Designing a minibinder against a Paenibacillus DUF4830 domain-containing protein

Target sequence: MYEKYLLEKDLTVVKNMGEEKQYILTRDKLTHLPYMALWGVQNKDVTPYINKEITSKSYIVKNKSLASKLDLRKNDKLKATLLIVDQQIVGGYLLITNTDPAEIPAGLGFSLTGGDIEELSKKDFQTWQQDWISKYKD

Starting binder sequence: IKIYRRFVKFKSGNPALVAKINILLGIIFYLFNKMESKKDSEKVEKIIEELEKRIRILTDELQKLNQQQ

In silico complex, binder last:
């Protein structure tokens, strides 16, 4: 079901992480890191999801083109997380993870197609952050 | 220990401050990534909130320095 959605985006599931997480997407979460950046890469208006319960489900995935684009190292893995509202997938993001405790994988998170905030918004991060906070804070 | 592989680009002549901001961003997303994989996350969320406040202070300072030229 969700794995078929990921496959349609050319993301081959290697492992279902099994754990579901839930949170309420408050304006406070939406205007602070890390949720600000994770929702920022959805490249759409997120107003309909404010104060909704978000369910997230995570998978280890593979994609050769993204591994090259994101310069993944030998022990790096991609973790795709789907964002679900009212049993519908409304978005998702990628995080780089690895098993080496001596390294902290880079990145603020990426869209499911591998875009970062600056690439997707066509703004530098500081400008994007100011515009995002101005749009969503109350 | 290598904390960060990708940096957010800030327009600035102050690379030390930009480096500090990027290290904190890396730590926040590292902690969040680990928290997604575990059940008990309240302590980690508070740490993330404290680091985010630090980033806001440093980002504001960077913007002031950029305006000084």
């Amino acid at each position: 079901m969700y794995e078929k959605y990921l496959l349609e985006k050319d993301l081959t599931v290697v492992k279902n992480m099994g754990e579901e997480k839930q949170y309420i997407l408050t304006r406070d979460k939406l205007t602070h890191l890390p949720y600000m950046a994770l929702w920022g890469v959805q490249n759409k208006d997120v107003t309909p999801y404010i104060n909704k319960e978000i369910t997230s489900k995570s998978y280890i995935v593979k994609n050769k083109s993204l591994a090259s684009k994101l310069d993944l190292r030998k022990n790096d893995k991609l973790k795709a997380t789907l964002l679900i509202v009212d049993q519908q997938i409304v978005g998702g993001y990628l995080l780089i993870t690895n098993t080496d405790p001596a390294e902290i994988p880079a990145g603020l998170g990426f869209s499911l197609t591998g875009g970062d905030i600056e690439e997707l918004s066509k703004k530098d991060f500081q400008t994007w952050q100011q515009d995002w906070i101005s749009k969503y804070k109350d | 220990i290598k904390i960060y592989r990708r940096f957010v680009k800030f327009k600035s002549g102050n690379p030390a401050l930009v480096a500090k901001i990027n290290i904190l961003l890396g730590i926040i997303f590292y902690l969040f990534n680990k928290m997604e994989s575990k059940k008990d996350s309240e302590k980690v969320e508070k740490i993330i909130e404290e680091l985010e406040k630090r980033i806001r202070i440093l980002t504001d300072e960077l913007q002031k320095l950029n305006q000084q030229q």

The binder's first helix lies on a hydrophobic patch formed by target L33, P34, Y35, L38 and L108, and ends near target K21, K79 and Y93. Its N-terminal segment runs beside the target's A102 to A106 stretch, and its second helix reaches target H32 and Q126. All structures and binding effects here are computed, and however plausible, none has been measured.

Mutant 1. L25I with N33S is predicted to bind more tightly than the start and becomes the best design so far. I25 keeps the leucine's contact with target L108. The smaller S33 still hydrogen-bonds to target K79 but gives up L95 and I96, while binder Y4 gains a hydrogen bond to target D76. Neither substitution can be credited alone.

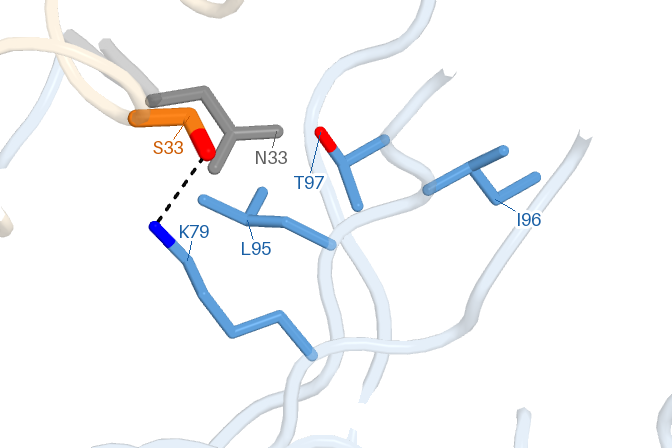
N33S beside target K79, L95 and I96, with the old side chain gray, the new one orange and the target's residues blue. The close-ups each come from a single predicted structure, whose polar contacts are dashed; the text goes by what most predictions agree on, which may be fewer bonds.

Mutant 2. F32R, R56M and N66T make binding far less likely, by the model, which finds no reliable placement for the binder. F32 had rested against target P34, Y35 and L38, a patch probably ill suited to a charge. Methionine also cannot replace R56's hydrogen bond to the target T31 backbone.

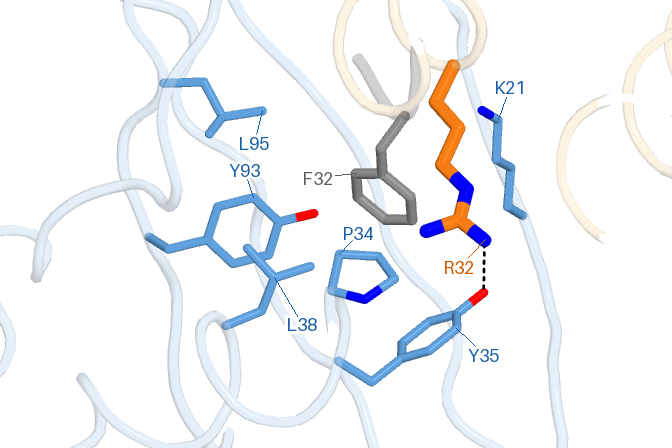
F32R with target P34, Y35 and L38.

Mutant 3. F7L and Y30D leave computed binding about level and are not kept. L7 loses the phenylalanine's contact with target G107, while D30 still meets target I104. Neither aromatic ring seems essential.

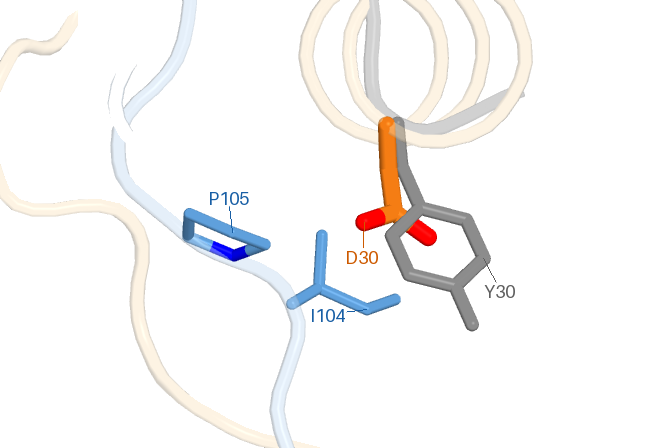
Y30D with target I104 and P105.

Mutant 4. The pair F32L and K34N is expected to hurt. L32 retains target P34 and L38 and adds L95, but loses Y35, perhaps because leucine lacks the ring's breadth. N34 gains a hydrogen bond to target T97, while binder Y4 loses target R73 and D76.

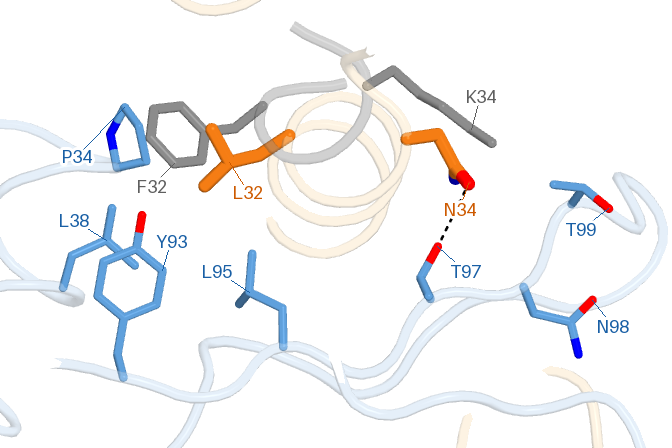
F32L and K34N with target P34, L38, L95 and T97.

Mutant 5. With F29W and M35R, computed binding goes down sharply. W29 hydrogen-bonds to the target G107 backbone but leaves L33 and A37, suggesting that the larger ring fits this hollow poorly. R35 loses the methionine's backbone hydrogen bond to target K21, which may also contribute.

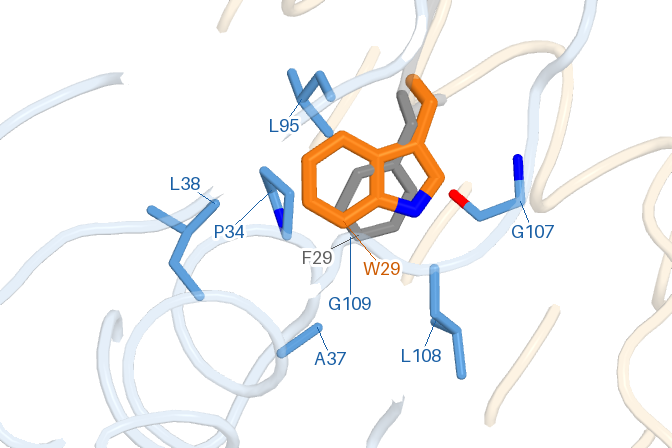
F29W among target P34, A37, L38, G107 and L108.

Mutant 6. S33A, E36Y and K39Y are together predicted to be harmful. A33 loses the hydrogen bonds to target K79, and Y36 gives up both a salt bridge to that lysine and a hydrogen bond to target Y93. Y39 finds no lasting partner. Leaving K79 without its polar partners is a plausible cause.

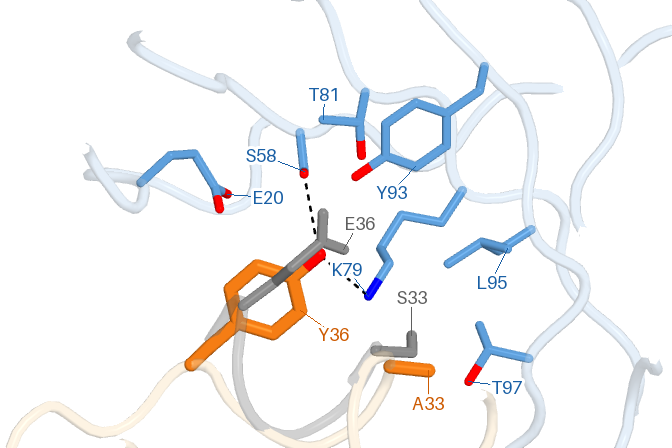
E36Y and S33A near target K79 and Y93.

Mutant 7. G26A, S37D and K38E are expected to help, and all are carried forward. A26 meets target A106, and D37 turns a glancing contact into a salt bridge with target K79 and a contact with M17. E38 keeps the backbone hydrogen bond to target K21. Acids plausibly suit these lysines, and alanine may steady the helix, but their shares cannot be separated.

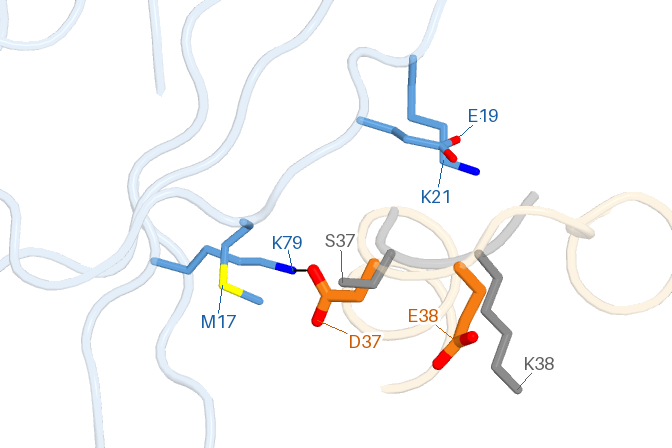
S37D and K38E with target M17, K21 and K79.

Mutant 8. I1Q with Y4R is predicted to be harmless, though no improvement. Q1 lets go of target A102 and I104. Y4 had hydrogen-bonded to target D76 and N98 and paired its backbone with I104 and A106, whereas R4 only grazes A106. These contacts apparently matter less than their extent suggests.

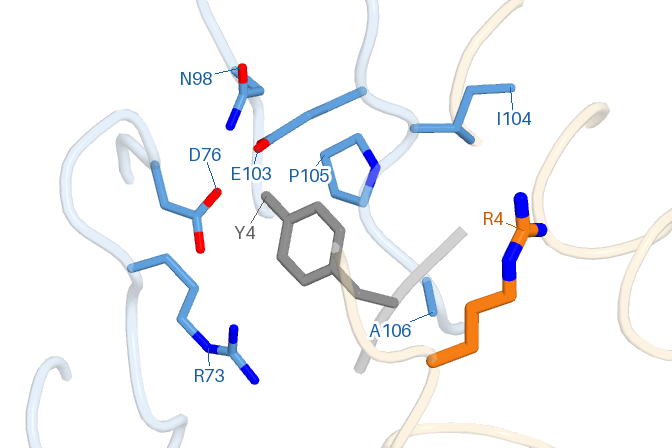
Y4R near target D76, N98, I104 and A106.

Mutant 9. Y4R, this time with R56Q, leaves predicted binding much as it was. Here R4 keeps the backbone pairing and forms salt bridges with target D76 and E103, though it sits near the like-charged R73. Q56 loses the hydrogen bond to target T31, so that bond looks dispensable.

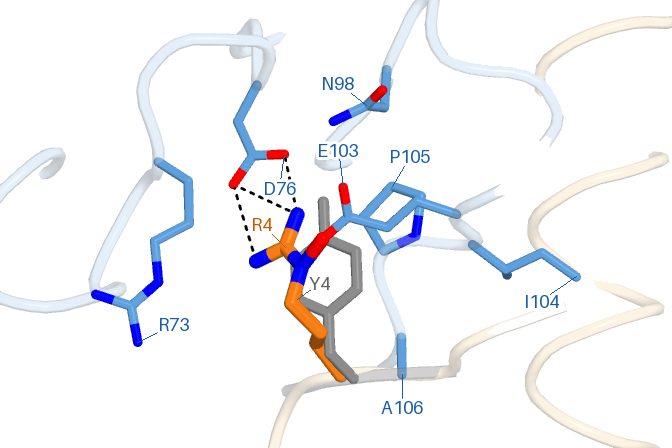
Y4R with target R73, D76 and E103.

Mutant 10. R5N and Q63R neither raise nor lower computed binding appreciably. N5 replaces a salt bridge to target D76 with a hydrogen bond and sheds the arginine's other contacts, including its approach to target R73. Lost attraction and relieved repulsion may cancel. Position 63 still only brushes target Q130.

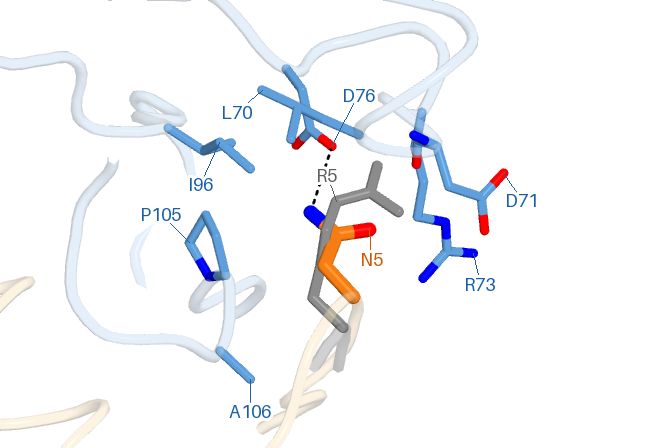
R5N with target D71, R73 and D76.

Mutant 11. Y4E plus E38Y is about as likely to bind, by the model, as the best design so far. E4 leaves the target, and binder K2 loses its backbone pairing. Y38 retains the hydrogen bond to target K21, which uses the binder's backbone and so needs no acid.

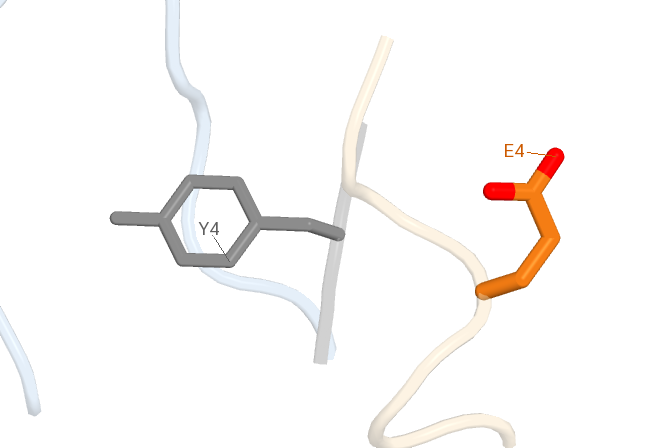
Y4E, with the old binder laid onto the new pose and no target residue close enough to draw.

Mutant 12. S33K and E45R are expected to make little difference. K33 exchanges the hydrogen bonds to target K79 for contacts with L95 and the I96 backbone, and R45 loses the salt bridge to target K29. Neither lost interaction appears indispensable, perhaps because binder E36 and D37 remain to partner K79.

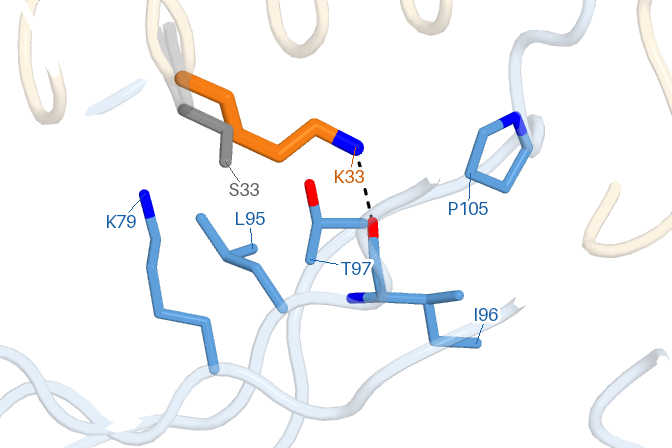
S33K with target K79, L95 and I96.

Mutant 13. Combining Y4R, F10Y and Q67E has no clear effect on computed binding. R4 sits away from the target, Y10 keeps target Q126 but loses F125, and position 67 stays off the interface. The best design so far is unchanged.

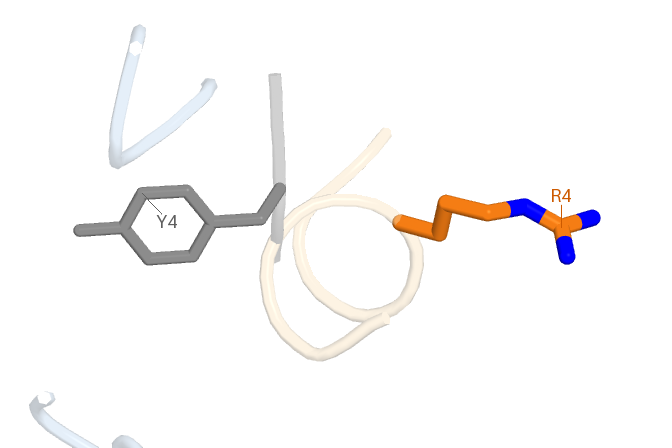
Y4R, with the old binder laid onto the new pose and no target residue near enough to show.

Mutant 14. The design carrying K11Y, E36Y and D37N is predicted to bind more weakly. Y11 trades a salt bridge to target D124 for contacts with F125, Q126 and Q129. Y36 shifts toward target E20 and K21, and N37 disengages, so both salt bridges to target K79 vanish. As in mutant 6, that loss is a likely cause.

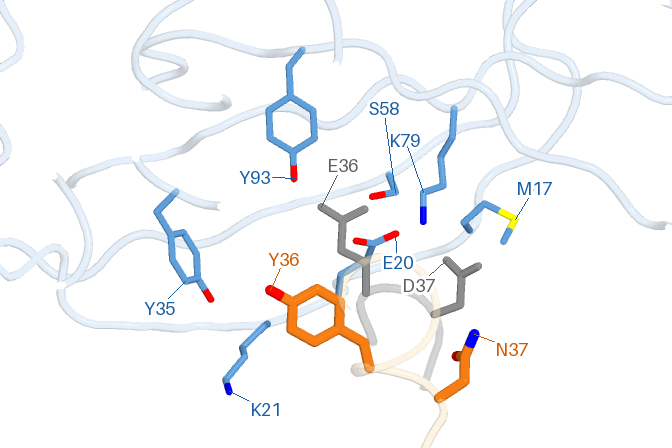
E36Y and D37N near target M17, E20, K21 and K79.

Mutant 15. With R5G and F7K, computed binding goes up, making this the best design so far. Both new residues merely skim target A106, and R5's salt bridge to target D76 is gone. Removing a positive charge near target R73 might help, but R5N did that without a gain, so the contacts do not explain the result.

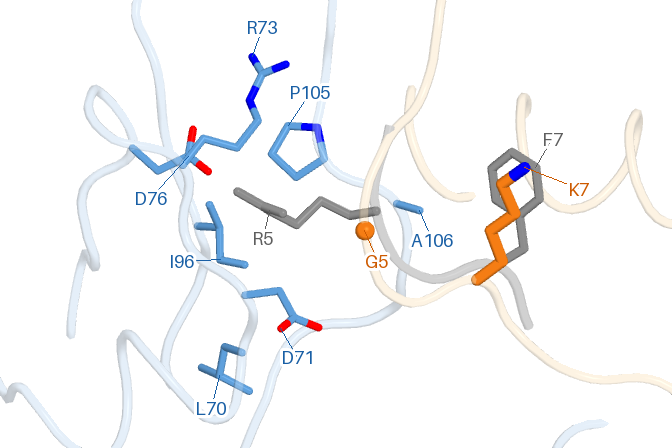
R5G and F7K near target R73, D76 and A106.

Mutant 16. F10S, F32S and E36W are predicted to be very harmful, and the model cannot settle on a bound arrangement. Serines replace the rings that met target F125 and the P34 patch, while tryptophan removes an acid from beside target K79. Any of these could contribute.

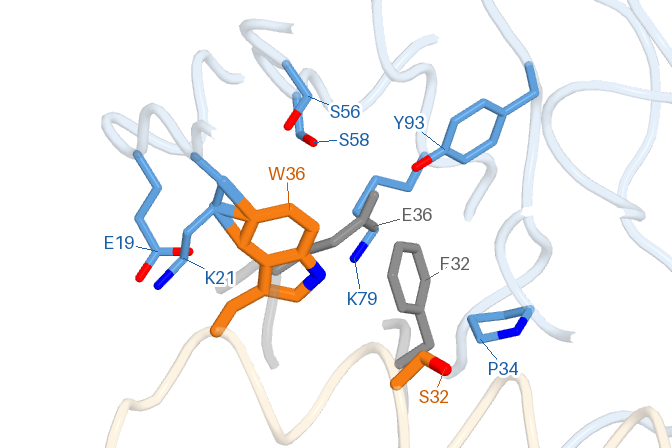
E36W and F32S with target P34, K79 and Y93.

Mutant 17. F29Q, E36D and E45V give a design predicted to bind far more weakly. The binder shifts, and polar Q29 leaves target L33, P34, A37 and L38. The shorter D36 hydrogen-bonds to target T81 and Y93 but loses the K79 salt bridge, while V45 exchanges target K29 for P34 and Y35. Losing the hydrophobic anchor probably matters, though it is not isolated.

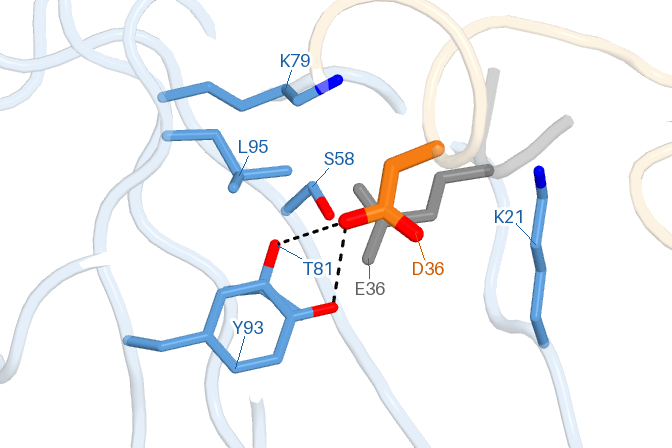
E36D with target K21, K79, T81 and Y93.

Mutant 18. K9Y with E38P is expected to hurt badly. Y9 gains contacts with target G107, L108, E118 and F125, but binder V8 loses L108 and F125, as though displaced. P38 loses the backbone hydrogen bond to target K21 that lysine, glutamate and tyrosine all made, possibly because proline constrains the loop and has no amide hydrogen.

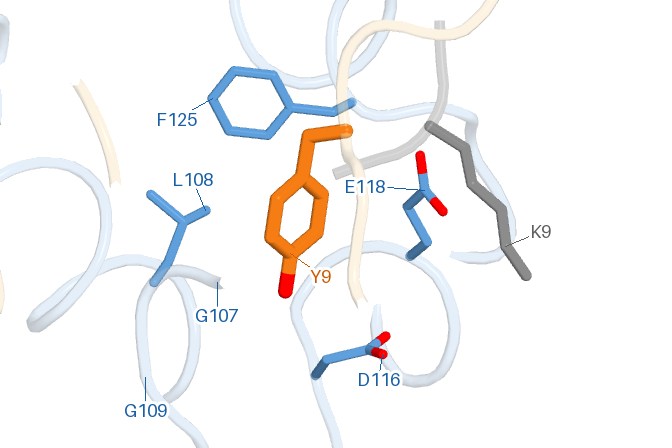
K9Y among target G107, L108, E118 and F125.

The best design overall is mutant 15, which carries R5G, F7K, L25I, G26A, N33S, S37D and K38E. It is predicted to bind far more tightly than the start, with a confidently modelled interface.

Final binder sequence: IKIYGRKVKFKSGNPALVAKINILIAIIFYLFSKMEDEKDSEKVEKIIEELEKRIRILTDELQKLNQQQ

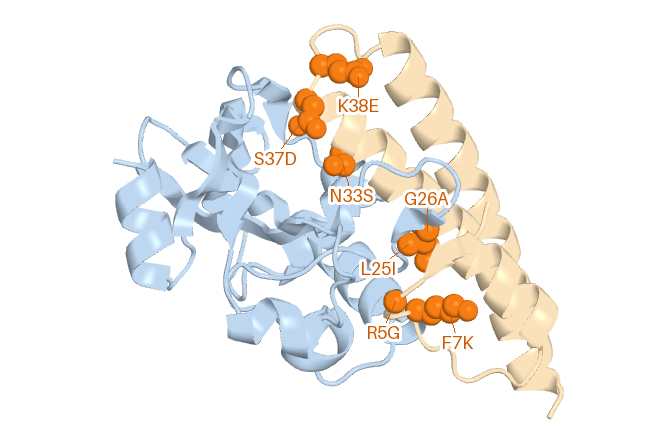
The whole final complex, with the target pale blue, the binder pale orange and the side chains that differ from the start as orange spheres.

The predictions favor phenylalanine at binder positions 29 and 32, against the target patch around P34 and L38, with aliphatic V8 and I25 covering target L108. They also favor glutamate at 36 and aspartate at 37 facing target K79, and a backbone at 35 and 38 that can hydrogen-bond to target K21. Binder positions 4, 30, 45 and 56 appear tolerant, position 33 accepts serine or lysine, and position 5 needs no long side chain. Best avoided are changes to either central phenylalanine, aromatics at 36, proline at 38 and possibly tyrosine at 9. Every mutant combines substitutions, so each of these preferences remains an inference.